A protein surface that mixes oily side chains with charged ones poses an awkward chemical problem. A binder gains by hiding hydrocarbon from water, but it pays for any charge it buries without a partner. That was the problem here, on an MmcQ/YjbR family DNA-binding protein from Mucilaginibacter.

The target had this sequence: MPNAYQTVNVLKLIRETLLPLPGTREGNRLGDIGFYIQKKLLCLLKADGETLSLYHHDRDILIAANPDIYYITPHFQNYPYVLVRLPLIADEELIPLLINAWKLKANKTQLKAFEMLTKPGA

The starting design was a helical minibinder of 71 residues: ESEEELLERYASEIVNAPDSKESLKKFEKIKEEIEKKFPDKGEELIKKLHRKLILLLPKHRLKNGGSDDNQ

Here is the predicted structure of the unmutated complex.
């Protein structure tokens, strides 16, 4: 039962996960909502509000592990991205994927700043 | 060996493969092994293994540097 409430909540989750990370910004890309680190694309929330295009080097393992959630279209065949069916993915699975996409594109200064953010309460 | 120790060992085998294609082959073999050894809870264990790989694979690939030469 996909509904507008679920779609709004997932956008909020992506924003809350990515925007606090050093260098991350939100922008428009051909009508989709894009999340970037500097000029590098991390992910695109597609206009349907239910599909996320996400940077990932090992997307074939994701698809093999859970093809109900993860897939590609022919457009992505030679690009390191995976499509995610957002209504089907749990928050605790999505959050690390978003952060890892950021880590793969972040520079050393940004990675060090991230470590300070994730451990300040210890 | 506890379930957590087993899953950590399997994750290590997958991550330490030479490349993504070999990692995938090891993952497929390990899935079959889990389903055979744990017919009642295999899907749960495979899901837990998958979550470990989400955290570990990007870290390992950063060391090897994917071929992302030009945009």
């Amino acid at each position: 039962m996909p509904n507008a409430y679920q779609t709004v909540n997932v956008l909020k989750l992506i924003r809350e996960t990515l925007l606090p990370l050093p260098g991350t910004r939100e922008g428009n890309r051909l009508g989709d909502i894009g999340f970037y680190i500097q000029k590098k694309l991390l992910c695109l929330l597609k206009a349907d509000g239910e599909t996320l295009s996400l940077y990932h080097h090992d997307r074939d393992i994701l698809i093999a592990a859970n093809p109900d959630i993860y897939y590609i279209t022919p457009h992505f065949q030679n690009y390191p991205y995976v499509l995610v069916r957002l209504p089907l993915i749990a928050d605790e699975e999505l959050i690390p994927l978003l952060i890892n996409a950021w880590k793969l594109k972040a520079n050393k200064t940004q990675l060090k700043a991230f470590e300070m953010l994730t451990k300040p309460g210890a | 060996e506890s379930e957590e120790e087993l899953l950590e060992r399997y994750a290590s085998e997958i991550v330490n493969a030479p490349d993504s294609k070999e990692s995938l082959k090891k993952f497929e073999k390990i899935k079959e092994e889990i389903e055979k050894k744990f017919p009642d809870k295999g899907e749960e264990l495979i899901k837990k293994l998958h979550r470990k790989l989400i955290l570990l694979l990007p870290k390992h690939r950063l060391k090897n540097g994917g071929s992302d030469d030009n945009q």

All the structures and binding outcomes you will meet were predicted by computer, and none was measured at the bench. Each variant was made from the best design so far, which I will call the baseline, and was compared with it. Substitutions were always in the binder.

## Variant 1: positions 27 and 51

We begin with F to L at position 27, in helix 2, and R to E at position 51, in helix 3. The starting design had no reliable placement on the target, so I cannot tell you what its residues touched. This variant scored below the baseline. It had no reliable placement either, and the loss of the aromatic ring could not be separated from the reversal of charge.

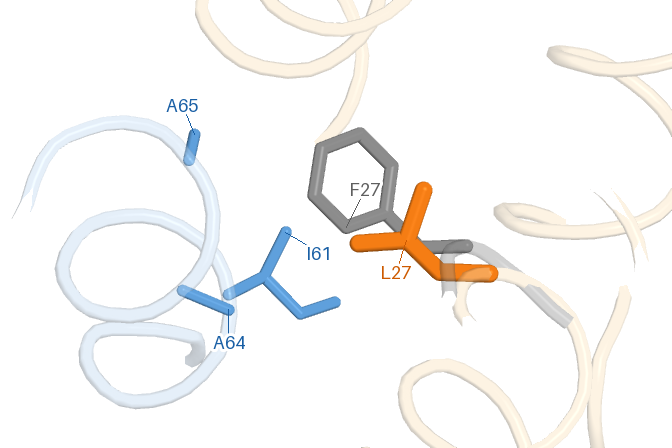
F to L at position 27 is shown near target I61, A64 and A65, with the old side chain gray, the new one orange and target residues blue. Each close-up shows one of several predicted models, with close polar atoms joined by dashes; a bond that most other predictions lack is treated as absent in the text.

## Variant 2: position 57

A single substitution, L to K at position 57, put a flexible, positively charged side chain in place of a branched hydrocarbon in helix 3. The result was predicted to bind worse. Leucine's nonpolar character may have been useful, though there were no trustworthy contacts to show how.

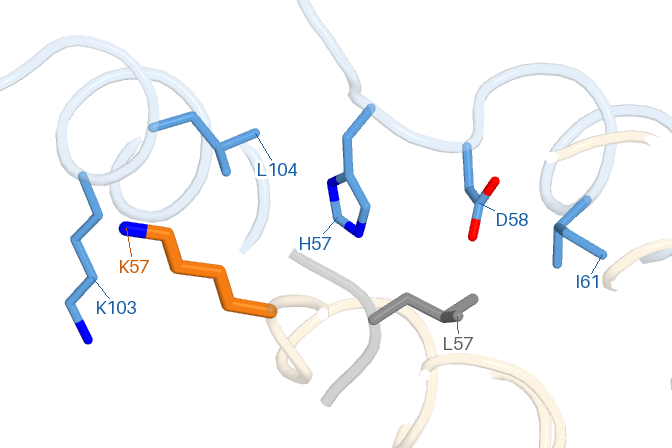
L to K at position 57 appears with target H57, D58, I61, K103 and L104.

## Variant 3: three leucines

Three residues of helix 3 changed together: L to I at position 53, L to W at position 55 and L to F at position 62. All stayed hydrophobic, and two grew larger. The combination scored below the baseline. Added aromatic bulk had not settled the binder onto the target, and no one substitution could be blamed.

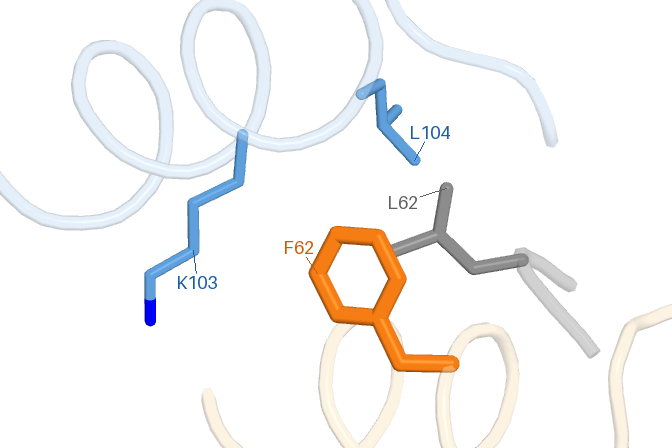
L to F at position 62 is drawn beside target K103 and L104.

## Variant 4: position 23

Back in helix 2, S to Y at position 23 kept a hydroxyl group but mounted it on a large ring. Predicted binding was worse. The ring may have been hard to accommodate, but with the complex still uncertain, that remained a guess.

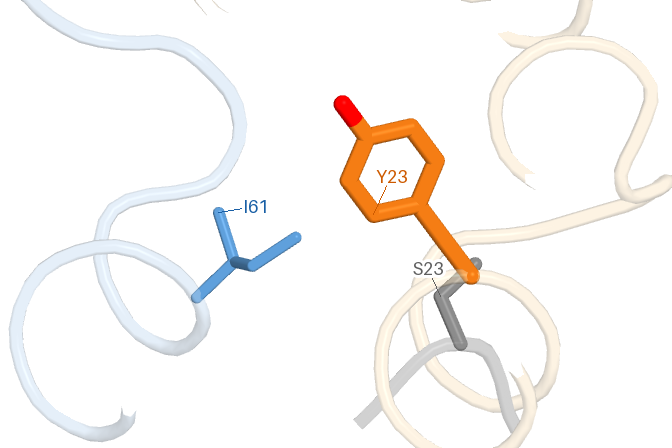
S to Y at position 23 is shown with target I61.

## Variant 5: positions 27, 28 and 57

Next came F to R at position 27, E to R at position 28 and L to K at position 57, a considerable shift toward positive charge. This variant scored below the starting design and found no definite position on the target. The lysine had already been unfavorable alone, so the part played by the arginines was unclear.

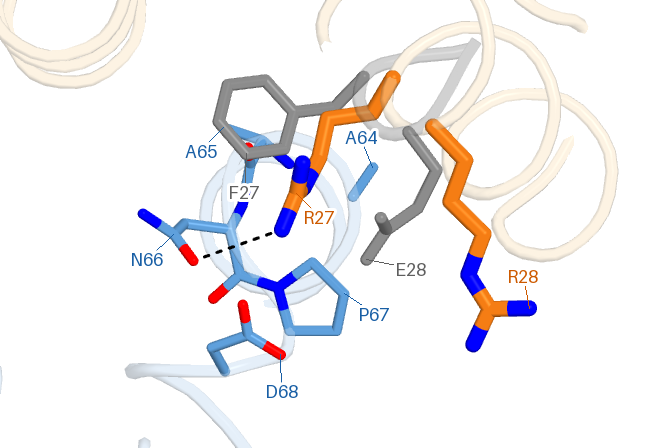
F to R at position 27 and E to R at position 28 appear near target A64, A65, N66, P67 and D68, with the old binder overlaid on the new pose.

## Variant 6: positions 24 and 54

Here L to F at position 24 added a ring to helix 2, while I to R at position 54 added a charge to helix 3. The pair scored about level with the baseline and was not kept. Both substitutions could have been neutral, or their effects could have cancelled; there was no dependable interface to consult.

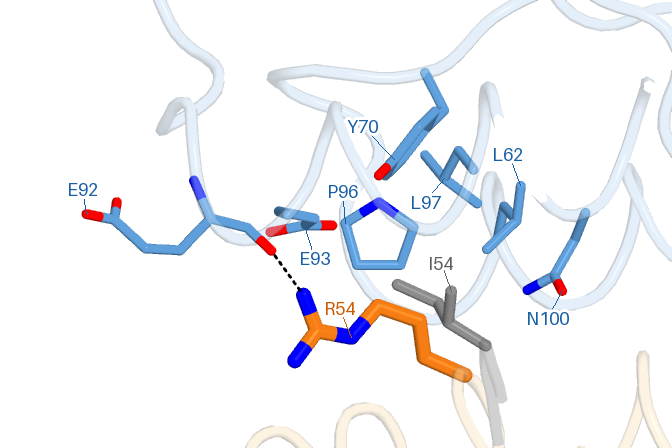
I to R at position 54 is drawn among target L62, Y70, E92, E93, P96, L97 and N100.

## Variant 7: positions 27, 61 and 62

F to L at position 27 returned, now with R to Q at position 61 and L to G at position 62. Together they were predicted to bind worse. Glycine tends to loosen a helix, which may have contributed, but a ring and a charge had gone too, and the binder's location stayed unresolved.

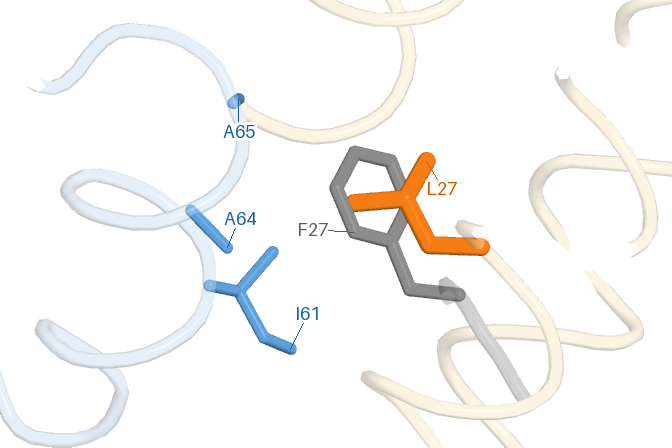
F to L at position 27 is seen against target I61, A64 and A65.

## Variant 8: methionine at position 57

L to M at position 57 was a conservative substitution, trading a branched nonpolar side chain for a flexible, unbranched one. It scored below the baseline. No contacts could be assigned, but taken with the lysine result, this suggested that leucine's shape mattered as well as its lack of charge.

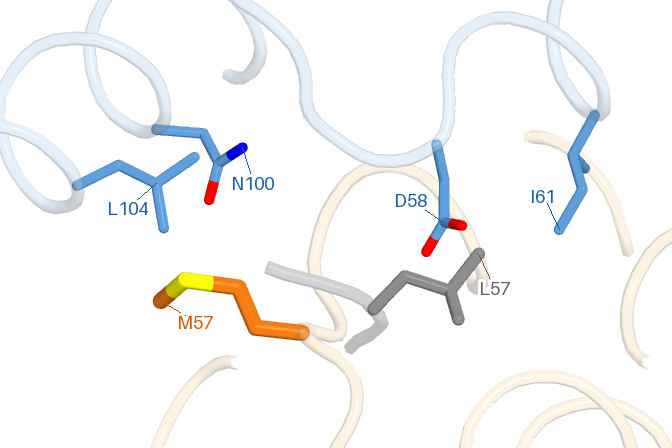
L to M at position 57 appears with target D58, I61, N100 and L104.

## Variant 9: positions 20, 61 and 62

This variant combined S to N at position 20, R to E at position 61 and L to A at position 62. The prediction was for worse binding, again without a settled complex. Alanine suits helices well, so the reversed charge or the lost hydrocarbon seemed plausible causes, although the asparagine could not be excluded.

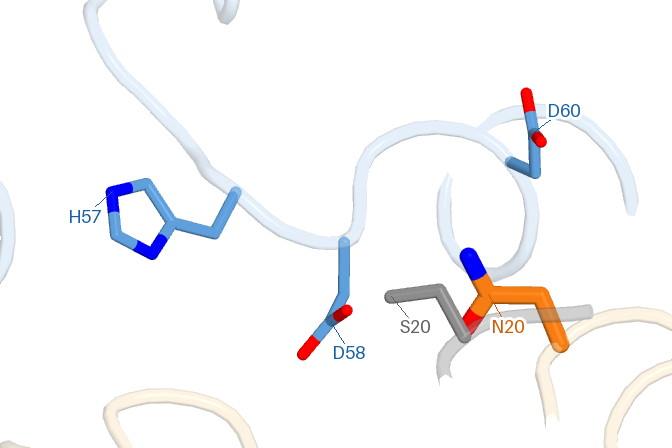
S to N at position 20 is shown near target H57, D58 and D60.

## Variant 10: positions 20 and 24

Now consider S to P at position 20 and L to Y at position 24, about a turn apart at the beginning of helix 2. Neither old residue had known contacts. This variant scored above the starting design and became the baseline, carrying both substitutions forward.

We now had a credible interface to examine. The binder's P20 rested against target H57 and D58, and its Y24 lay across target D60, I61 and A64. Proline is well tolerated at the start of a helix and may have stiffened it, while tyrosine offers a broad ring with a polar tip, plausibly suited to a patch where hydrocarbon meets acid. Because they arrived together, neither could take the credit alone.

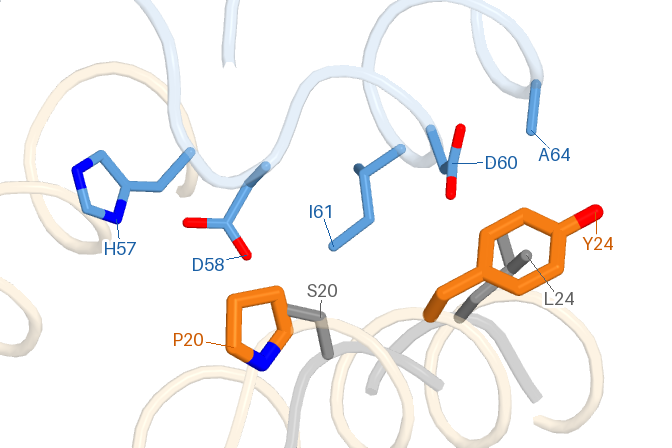
L to Y at position 24 and S to P at position 20 are drawn with target H57, D58, D60, I61 and A64.

## Variant 11: arginine at position 57

In the new baseline, the binder's L57 sat against target D58, and L to R at position 57 offered that aspartate a positive charge. The variant scored far below the baseline, and its placement became uncertain. Lysine, methionine and arginine had now each lost to leucine here, which pointed to a need for compact, branched packing even beside an acid.

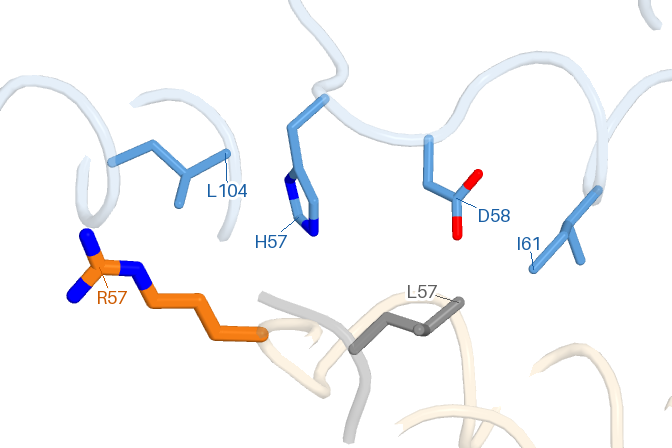
L to R at position 57 is shown among target H57, D58, I61 and L104.

## Variant 12: position 2

S to T at position 2 added a methyl group near the binder's amino terminus, where the serine made no lasting contact with the target. Predicted binding was essentially unchanged, and the baseline stood. Threonine found no steady partner either, as one would expect away from the interface.

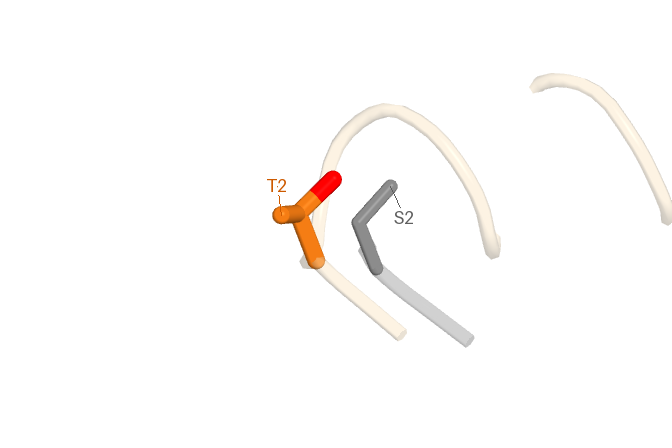
S to T at position 2 is shown with no target residue near enough to draw.

## Variant 13: position 61

The binder's R61 formed a salt bridge with target D58. R to Q at position 61 kept a side chain capable of hydrogen bonding, but shortened it and removed the charge. This variant was predicted to bind far worse and no longer had a well-defined position on the target. Since nothing else had changed, the salt bridge was probably an important anchor.

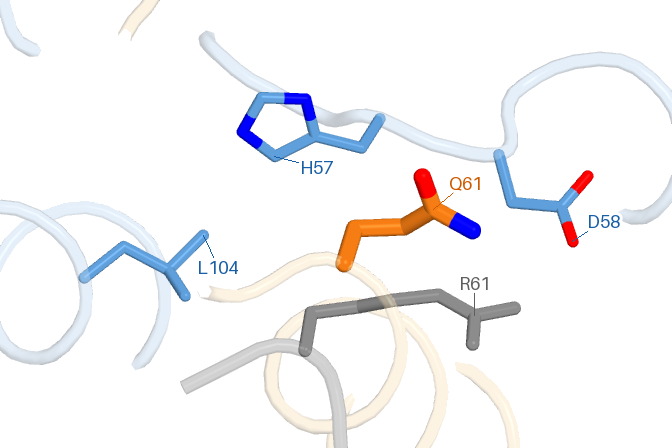
R to Q at position 61 appears beside target H57, D58 and L104.

## Variant 14: positions 62 and 69

L to Y at position 62 came with D to N at position 69. The binder's L62 had nestled against target K103 and L104, while its D69, in the tail, had no regular partner. The pair scored below the baseline, leaving no reliable contacts to inspect. Tyrosine may have been too bulky for the leucine's place, though the tail's lost charge could also have mattered.

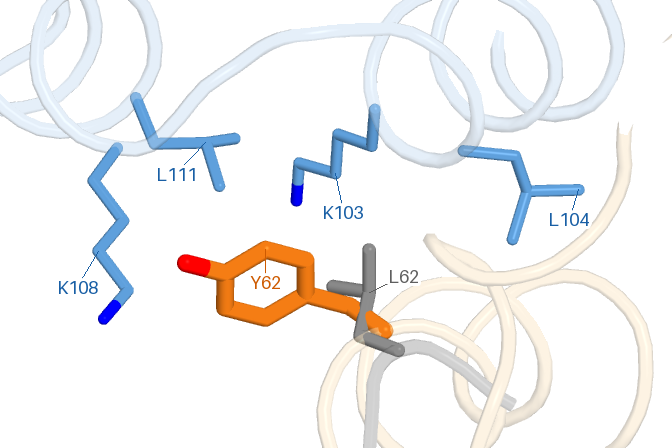
L to Y at position 62 is drawn with target K103, L104, K108 and L111.

## Variant 15: positions 54, 62 and 69

I to Q at position 54 joined L to Y at position 62 and D to Y at position 69. The binder's I54 had touched target E93, P96 and L97 and made a backbone hydrogen bond to target N100; the other two residues sat as just described. Predicted binding was far worse, and the complex lost its definition. The drop was larger than in the previous variant, consistent with a cost for putting a polar amide on a largely nonpolar patch, but position 69 differed as well.

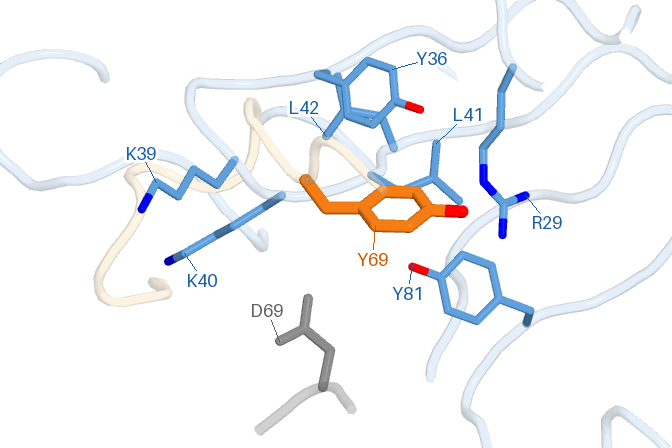
D to Y at position 69 appears near target R29, Y36, K39, K40, L41, L42 and Y81, with the variant overlaid on the earlier design's pose.

## Variant 16: position 66

G to M at position 66 placed a long nonpolar side chain in the binder's tail, where glycine had made no persistent contact. The variant was predicted to bind better, and M66 joined P20 and Y24 in the baseline.

The methionine lay against target H57 and made a backbone hydrogen bond to it. Further along, the binder's D68 gained a salt bridge with target K105. Replacing glycine restricts a backbone, so the substitution may have both supplied a contact and helped the tail settle onto the target.

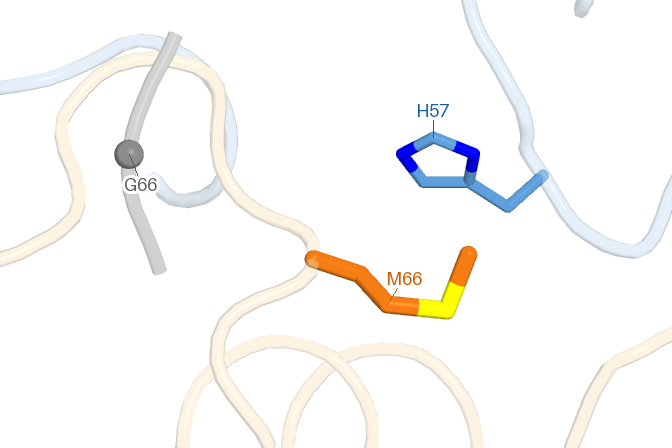
G to M at position 66 is shown with target H57, with the old binder overlaid on the new pose.

## Variant 17: charges at positions 24 and 54

Y to E at position 24 was paired with I to R at position 54. In this baseline, the binder's Y24 touched target D60 and I61, and its I54 touched target E93 and L97. The variant scored far below the baseline and could not be placed with confidence.

Glutamate may have been repelled by target D60, while arginine, despite the nearby target E93, probably replaced isoleucine's packing poorly. The same arginine had come with little change in variant 6, but there it had a different companion and no defined interface to disrupt.

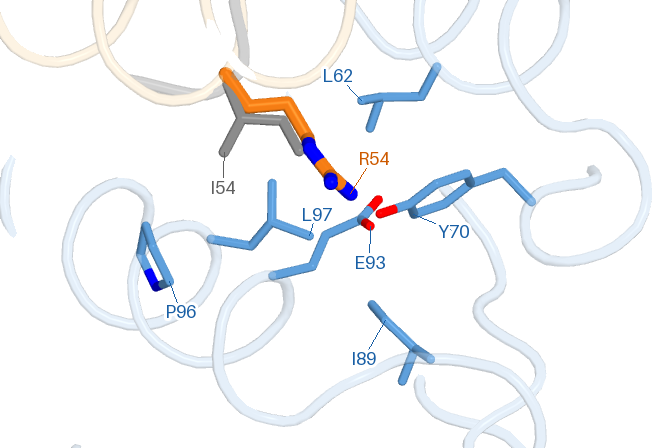
I to R at position 54 is drawn among target L62, Y70, I89, E93, P96 and L97, with the variant overlaid on the earlier design's pose.

## Variant 18: positions 50, 55 and 62

Three substitutions ran along helix 3: H to L at position 50, L to I at position 55 and L to I at position 62. The binder's H50 had touched target L62 and A65 and formed a hydrogen bond with target E93. Its L55 met target P96, and its own L62 now leaned on target L111. This variant scored far above the baseline, and all three substitutions were kept.

The binder's L50 retained the contacts with target L62 and A65 while giving up the hydrogen bond. Its I55 stayed on target P96, and its I62 sat against target K103 and L104. Two unchanged binder residues also gained partners: I46 reached target A65, and R51 formed salt bridges with target E92 and E93. Leucine may have suited the nonpolar patch better than histidine, with the isoleucines adjusting how the helix was seated, but no variant separated their contributions.

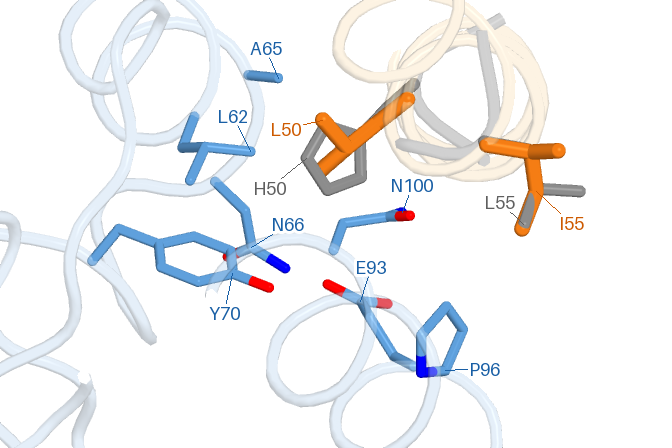
H to L at position 50 and L to I at position 55 appear with target L62, A65, N66, Y70, E93, P96 and N100.

## What the predictions favored

Variant 18 was the best design overall and was predicted to bind far better than the start. It carried P20, Y24, L50, I55, I62 and M66.

Here is its sequence: ESEEELLERYASEIVNAPDPKESYKKFEKIKEEIEKKFPDKGEELIKKLLRKLIILLPKHRIKNGMSDDNQ

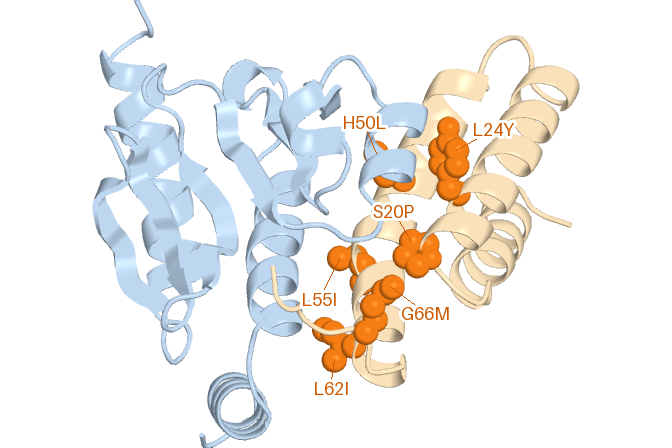
The whole final complex is shown with the target pale blue, the binder pale orange and the side chains that differ from the start as orange spheres.

So what did this target want? The predictions favored a nonpolar face spread over two helices. On binder helix 2, the contacts were aromatic: Y24 on target D60 and I61, and F27 on target I61, A64 and A65. On helix 3, they were mostly branched hydrocarbons. The binder's I46, L50, I54 and I55 together covered target L62, A65, P96 and L97, with I54 also making a backbone hydrogen bond to target N100. Further along the binder, L57 met target D58, P58 met target N100, and I62 met target K103 and L104.

Positive charge was favored where it had a specific partner, with binder R61 bridging to target D58 and binder R51 to target E92 and E93. Single substitutions gave the clearest support for the binder's L57, R61 and M66, although neither M66 nor P20 was among the steady contacts of the final model.

The predictions argued against removing the charge at binder position 61 or putting a long, flexible side chain at position 57. More tentatively, since those substitutions came in groups, they disfavored aromatic or very small residues at position 62, charges at positions 24 and 27, and polar residues at position 54. Even beside the target's acids, they favored keeping the packing residues aromatic or branched and leaving the salt bridges to the two flanking arginines.